The target was the putative regulatory protein JYG23_05315, from bacteria.

Target sequence: MSNNIINIGFGNVALSNRILAVVSPDSAPIKRFIQDAKENGKLVDATYGRKTRAVIITDCDYIILSAVQPETMAQRFEVTNK

Starting antibody Fv, with its heavy (H:) and light (L:) chains each numbered sequentially: VH: QVQLQQSGPRLVRPSQTLSLTCAISGDSITITIYGWNWIRQSPSRGLEWLGYTRYSTSWKNDYAVSVKSRITVNPDTSRNQFTLQLNSVTPEDTALYYCARMMIAVASFYWGQGTLVTVSS VL: QSALTQPASVSGSPGQSITISCTGTSSMVAYMNFVSWYQQHPDKAPKVLLYYVSNRASGVSSRFSGSKSGNTASLTISGLQAEDQADYHCSSYADDTKVVFGGGTKLTVL

Here is the predicted structure of the unmutated complex.
Amino acid sequence: MSNNIINIGFGNVALSNRILAVVSPDSAPIKRFIQDAKENGKLVDATYGRKTRAVIITDCDYIILSAVQPETMAQRFEVTNK
Amino acid sequence: QVQLQQSGPRLVRPSQTLSLTCAISGDSITITIYGWNWIRQSPSRGLEWLGYTRYSTSWKNDYAVSVKSRITVNPDTSRNQFTLQLNSVTPEDTALYYCARMMIAVASFYWGQGTLVTVSS
Amino acid sequence: QSALTQPASVSGSPGQSITISCTGTSSMVAYMNFVSWYQQHPDKAPKVLLYYVSNRASGVSSRFSGSKSGNTASLTISGLQAEDQADYHCSSYADDTKVVFGGGTKLTVL
């Protein structure tokens, strides 16, 4: 199976087959989840100081914050996996 | 590919403790994006979430209010499994019991095969 | 009763489209995107169809689609087939960590 790369903003990329979900950061459950990931050293901040628009859940037990909106990431997934 | 294999007795007497085990293969129980849940199903109540355990910096639990006083969900990292203990059961606890892995960020479940537990004298 | 309300039953003929509703509070449905849908055949465990309102789980046919409007999430099944006859359940977070399920909907394919 080939590895596809998705642009997650600011020149950063992630392997699409290592991403389990992309969600909005705007709900209390997700805000708490992000805080837990930060406290356990499992948070990668790829926003470069911009507003977080998406939370990327990986299969390697890390989550990634991106300034790219979840809808844009979903479209990139659909194109990459076709 | 995750697999969840349930085990435990299928008949429990009233007032005793219901104990079930869920063995996990394909994922570590310590993966922090997942919660490890028990859910039961009966004709009168449908699907009913009971509670979970999850690991972050420590093991954290949460339980449904309806069973909070009687339930414990325990992880066992050395065996990569988790257990349900439900104390002081009555016939109303008769149900099909599922363990399930939840992806916390989207609240979606991957289900075990189910164990029918009958509580009767 | 259940915090998420589903119709008890729905029926349709092969080839038709049907929709199953799941209605909750604004905090469960309108303001958050944690609605999931599960298919359950007789004597089988539930299996995820959709999560995050509209995302199909791996291997799920595009005949299954999800949406929401206000406090109601909807599962739509197009091109009904005999094997779609099953029980369907919705779920969402009730608060930060606790989950609730709908009462379930029995789909009969005529």

All the complexes here were computer models, and the outcomes were predicted from them rather than measured.

The first design changed H:isoleucine 33 to leucine and ranked far below the start, which remained the reference. H:Ile33, in CDR-H1, had rested against the target's Phe33 and Ile57 while its backbone hydrogen-bonded to Asp61. With leucine, the antibody could not be placed reliably. Both side chains are hydrophobic and equal in size, so shape probably mattered.

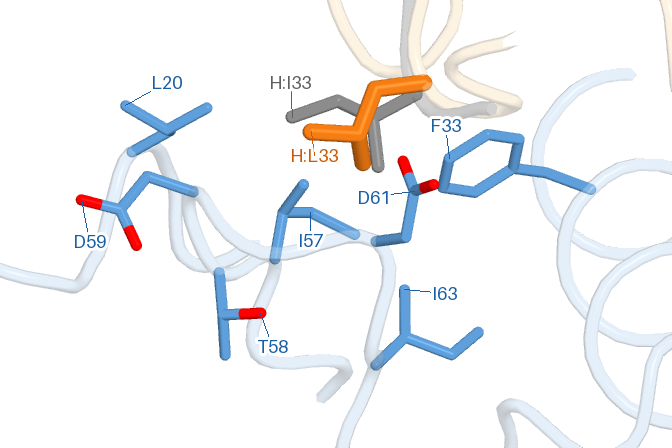
H:isoleucine 33 to leucine near target Phe33, Ile57 and Asp61, with the old side chain gray, the new one orange and target residues blue. These views use one predicted model apiece and draw its polar contacts as dashes; only those that persist from model to model count as bonds in the text.

Changing H:isoleucine 104 to phenylalanine was predicted to be very harmful. The isoleucine, in CDR-H3, had leaned on the target's helical Phe33. The variant gave no trustworthy binding arrangement, perhaps because a rigid aromatic ring needed more room than the site offered.

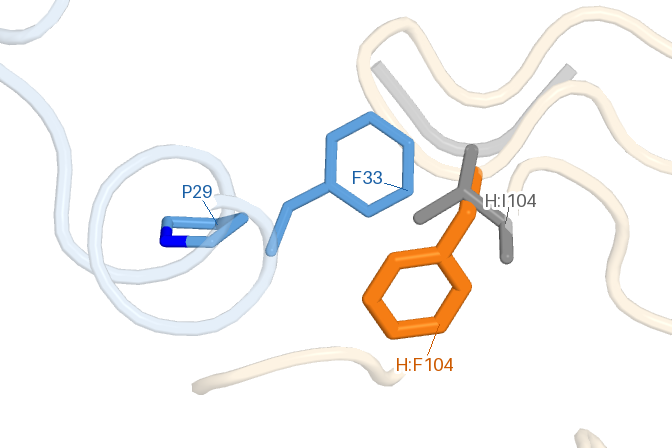
H:isoleucine 104 to phenylalanine, beside target Pro29 and Phe33.

With H:isoleucine 31 to arginine, predicted affinity rose sharply. The isoleucine had put a hydrocarbon against the target's negatively charged Asp61. Arginine kept that contact, added a salt bridge and hydrogen-bonded to the backbone of target Asp59. Neighboring H:Thr32 and H:Ile33 gave up some interactions with Asp61, but a positive charge at this acidic patch apparently more than compensated. This design became the reference.

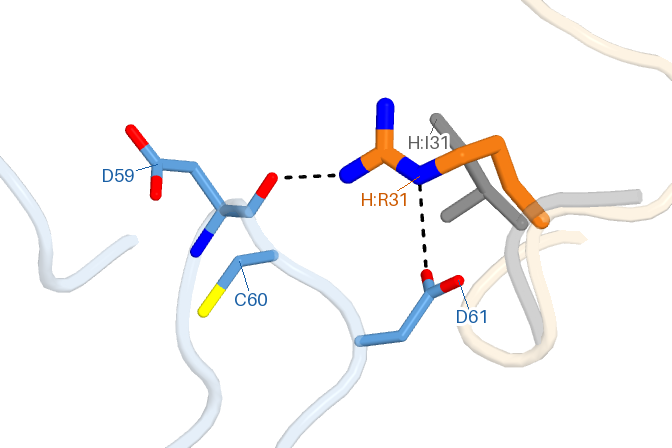
H:isoleucine 31 to arginine, with target Asp59, Cys60 and Asp61.

Next, H:valine 106 to isoleucine left the ranking about level and was not kept. Both residues only grazed the target's Ala21 and Val23, so the extra carbon seemed to have little to do.

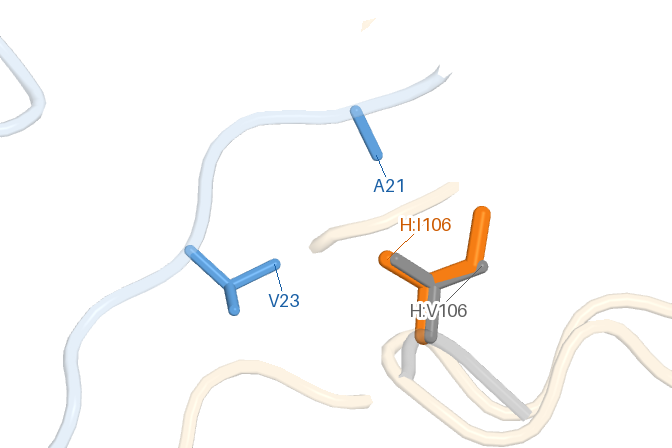
H:valine 106 to isoleucine, near target Ala21 and Val23.

The design with H:methionine 103 to leucine was expected to be a stronger binder. Either side chain sat against Leu20 in a target strand, though the shorter, less flexible leucine may have fitted that hydrophobic spot more neatly. Elsewhere, L:Asp96 gained contact with target Ala28 and Pro29. The change was carried forward.

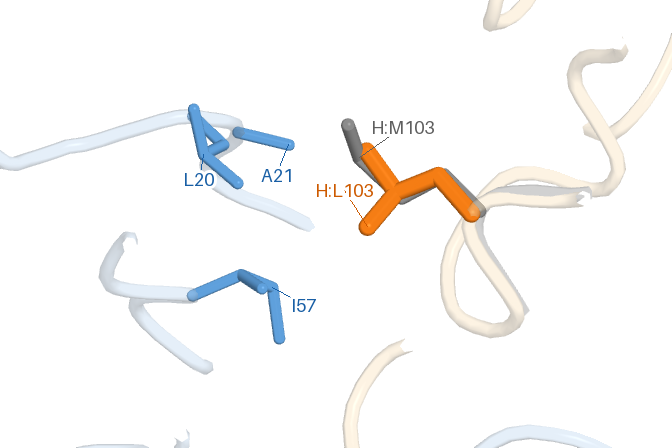
H:methionine 103 to leucine, alongside target Leu20, Ala21 and Ile57.

Changing H:tyrosine 34 to alanine was strongly disfavored by the calculation. The tyrosine had only brushed target Leu20, and alanine made no lasting contact. So small a loss did not explain the result, although the ring may have supported the antibody's own loops.

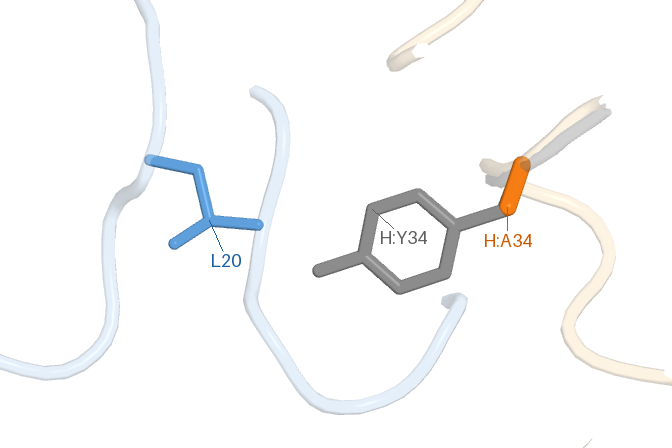
H:tyrosine 34 to alanine, shown with target Leu20.

With L:aspartate 96 to tyrosine, predicted affinity fell. The aspartate, in CDR-L3, had touched the target's Ala28 and Pro29 and formed a salt bridge with Arg32. Tyrosine retained only the Ala28 contact. Losing the interaction with Arg32, with nothing in its place, was a likely cause.

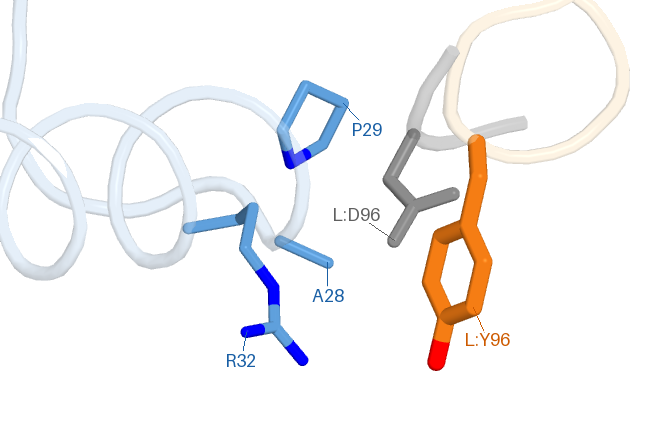
L:aspartate 96 to tyrosine, beside target Ala28, Pro29 and Arg32.

The next design combined H:serine 58 to arginine, H:valine 106 to threonine and L:methionine 28 to alanine, and it ranked higher. Positions H:58 and L:28 had no consistent contact with the target before or after, and H:Thr106 skimmed target Ala21 and Val23 as valine had. The differences lay elsewhere: H:Ser56 gained a hydrogen bond to target Asn40, H:Ala105 reached target Val23, and L:Tyr31 met target Pro29, while L:Met32 let go of target Ser27 and Pro29. This suggested an indirect adjustment of the loops, for which no single change could be credited. All three entered the reference.

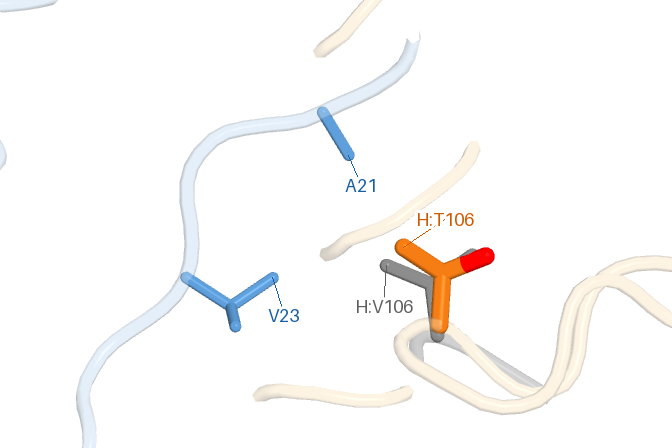
H:valine 106 to threonine, near target Ala21 and Val23.

Together, H:arginine 54 to tyrosine, L:tyrosine 93 to arginine and L:lysine 98 to threonine were predicted to be harmless but no help, and were not adopted. H:Arg54's salt bridge with target Asp36 gave way to glancing contact with Arg32 and Asp36. L:Arg93 still lay against target Pro29, and L:98 had no stable partner either way. New contacts from H:Ser56 and H:Thr57 may have offset packing lost by H:Ile33, H:Ala105 and L:Asp96.

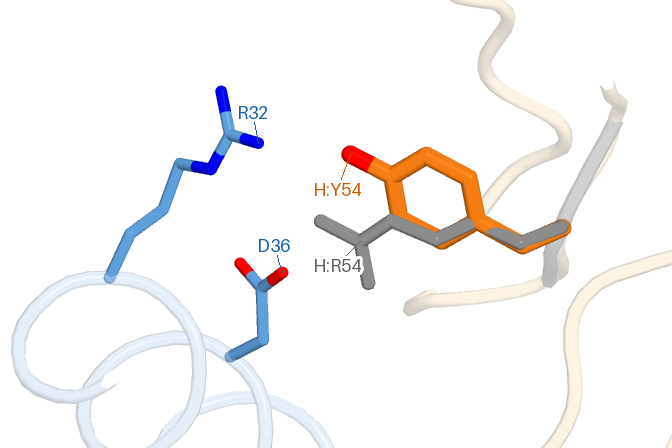
H:arginine 54 to tyrosine, with target Arg32 and Asp36.

On its own, H:arginine 54 to tyrosine ranked about even with the reference, which stayed in place. Here the tyrosine hydrogen-bonded to target Arg32 and Asp36, and H:Ser56 settled against Asp36. These gains appeared to balance the loss of the salt bridges from H:Arg54 to target Asp36 and from L:Asp96 to target Arg32, along with H:Ala105's contact with target Val23.

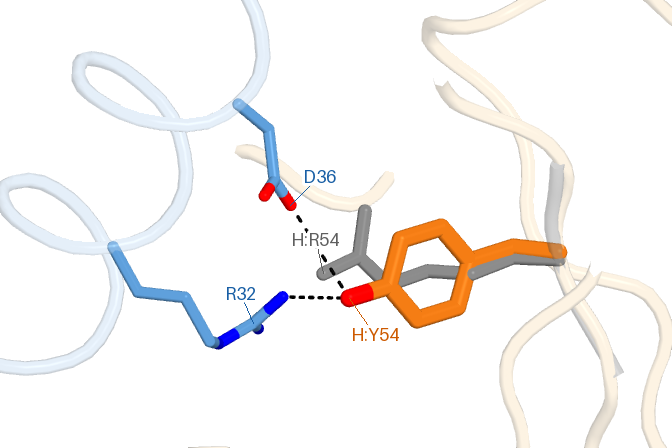
H:arginine 54 to tyrosine, next to the target's Arg32 and Asp36.

A design carrying L:alanine 30 to methionine, L:tyrosine 51 to aspartate and L:aspartate 96 to arginine was expected to be a much weaker binder. Previously, L:Ala30 had grazed target Ser27, the framework residue L:Tyr51 had hydrogen-bonded to the backbone of target Leu20, and L:Asp96 had paired with target Arg32. The new complex was too uncertain to read contacts from. Repulsion between L:Arg96 and target Arg32 was plausible, but could not be separated from the other changes.

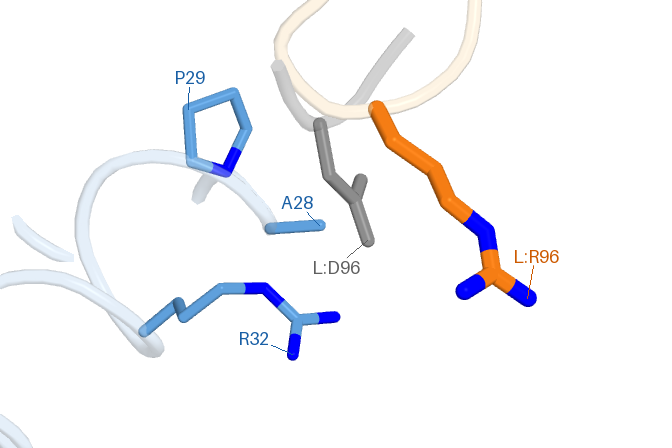
L:aspartate 96 to arginine, overlaid on the reference's pose near target Ala28, Pro29 and Arg32.

Combining H:arginine 54 to tyrosine, L:tyrosine 51 to proline and L:aspartate 96 to threonine left predicted affinity about the same, and the reference stood. Proline lost the hydrogen bond to target Leu20. Threonine stayed against target Ala28 and Arg32, exchanging the salt bridge for a hydrogen bond from its backbone. H:Tyr54 hydrogen-bonded to target Arg32 and Asp36, which also gained packing from L:Thr97 and H:Ser56, respectively. Neutral polar partners thus seemed able to stand in for charged ones.

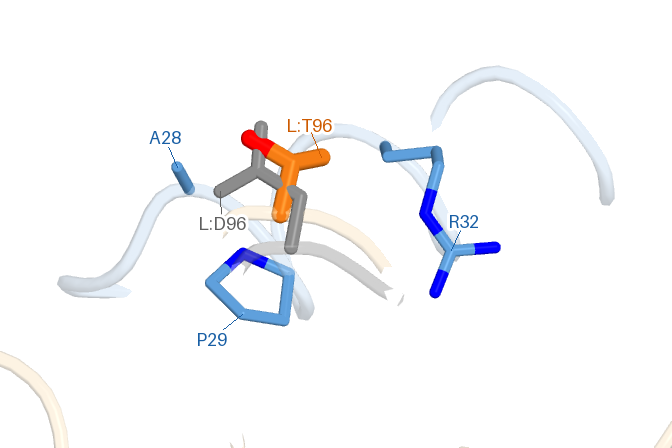
L:aspartate 96 to threonine, beside target Ala28, Pro29 and Arg32.

Changing H:isoleucine 104 to leucine was predicted to be harmless, though it was not kept. Leucine maintained the contact with target Phe33, while H:Ala105 slipped off target Val23. Set beside the phenylalanine result, this suggested that the site accepted different branching more readily than an aromatic ring.

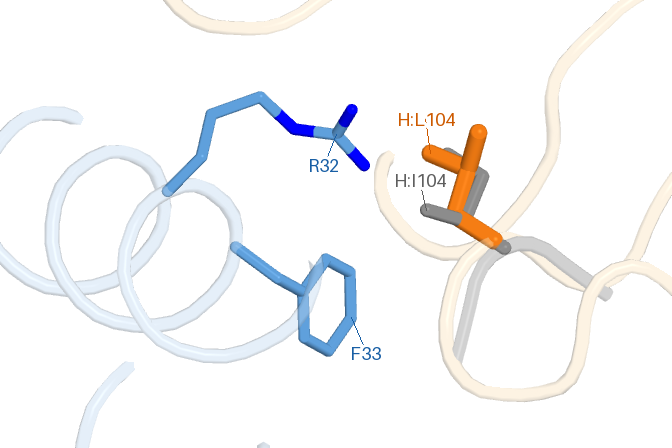
H:isoleucine 104 to leucine, with target Arg32 and Phe33.

The combination of H:threonine 32 to tyrosine, H:serine 56 to histidine and L:aspartate 96 to valine ranked far lower. Where threonine had offered a backbone hydrogen bond to target Asp61, tyrosine spread across the target's Phe33, Ala37, Asn40, Lys42 and Asp61, bonding to the backbone of the last. Histidine kept serine's hydrogen bond to target Asn40 and touched Asp36, while valine had no salt bridge and only faint contact around target Arg32. The antibody also shifted, losing H:Lys60's salt bridge to target Asp36 and some packing by H:Arg31 and H:Thr57. Added bulk may have disturbed the wider fit, though the blame could not be pinned on one change.

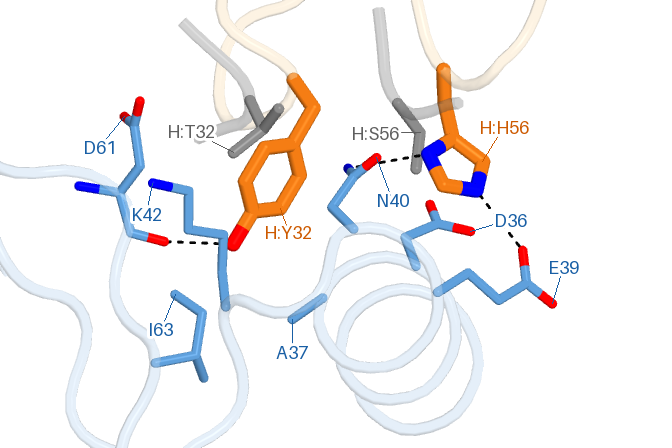
H:threonine 32 to tyrosine and H:serine 56 to histidine, among target Asp36, Ala37, Asn40, Lys42 and Asp61.

By itself, H:serine 56 to histidine was disfavored by the calculation. Histidine lay against target Asp36 and Glu39, hydrogen-bonding to Glu39 and the Asp36 backbone. However, target Asn40 lost both its bond with the serine and its contact with H:Thr57. Both histidine designs lost that threonine contact, suggesting that the larger ring unsettled CDR-H2 against the helix.

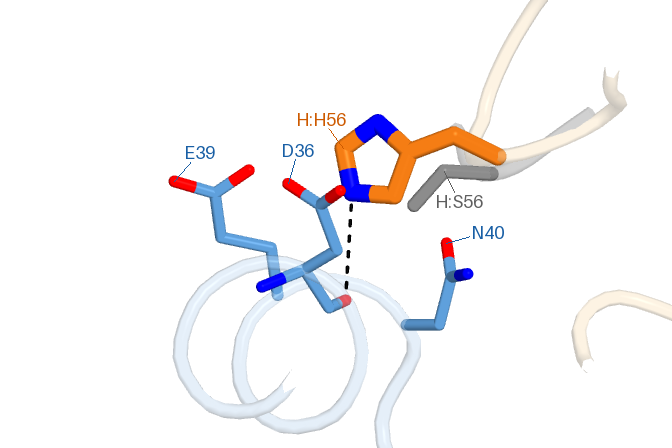
H:serine 56 to histidine, near target Asp36, Glu39 and Asn40.

The best design overall carried H:isoleucine 31 to arginine, H:serine 58 to arginine, H:methionine 103 to leucine, H:valine 106 to threonine and L:methionine 28 to alanine. It ranked far above the start, and its interface was modeled with confidence.

Its sequence: VH: QVQLQQSGPRLVRPSQTLSLTCAISGDSITRTIYGWNWIRQSPSRGLEWLGYTRYSTRWKNDYAVSVKSRITVNPDTSRNQFTLQLNSVTPEDTALYYCARMLIATASFYWGQGTLVTVSS VL: QSALTQPASVSGSPGQSITISCTGTSSAVAYMNFVSWYQQHPDKAPKVLLYYVSNRASGVSSRFSGSKSGNTASLTISGLQAEDQADYHCSSYADDTKVVFGGGTKLTVL

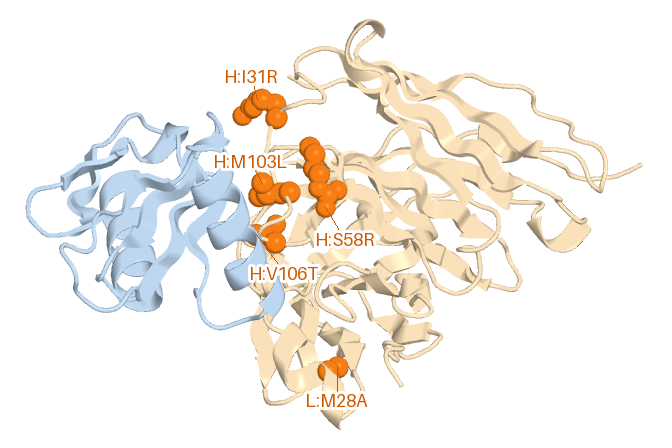
The whole final complex, with the target pale blue, the binder pale orange and side chains that differ from the start as orange spheres.

Against this target, the predictions favored medium-sized aliphatic side chains on the hydrophobic surface formed by Leu20, Phe33 and Ile57: isoleucine at H:33, leucine at H:103 and either at H:104, with H:Ala105 alongside. At the target's acidic Asp59 and Asp61, they strongly preferred arginine to isoleucine at H:31.

Along the target helix bearing Arg32, Asp36 and Asn40, they favored charged or hydrogen-bonding partners: arginine or tyrosine at H:54, a small serine at H:56 and aspartate at L:96, where threonine was tolerated in combination. H:Thr57 and H:Lys60 also met that helix, and the aromatic L:Tyr31, L:Phe34, L:Tyr52 and L:Tyr93 lined the target stretch from Val23 to Ile30, though none of these was varied alone.

The calculations argued against leucine at H:33, alanine in place of H:Tyr34, and rings such as phenylalanine at H:104, histidine at H:56 or tyrosine at L:96. Tyrosine at H:32 and arginine or valine at L:96 were also suspect, but were seen only in combinations.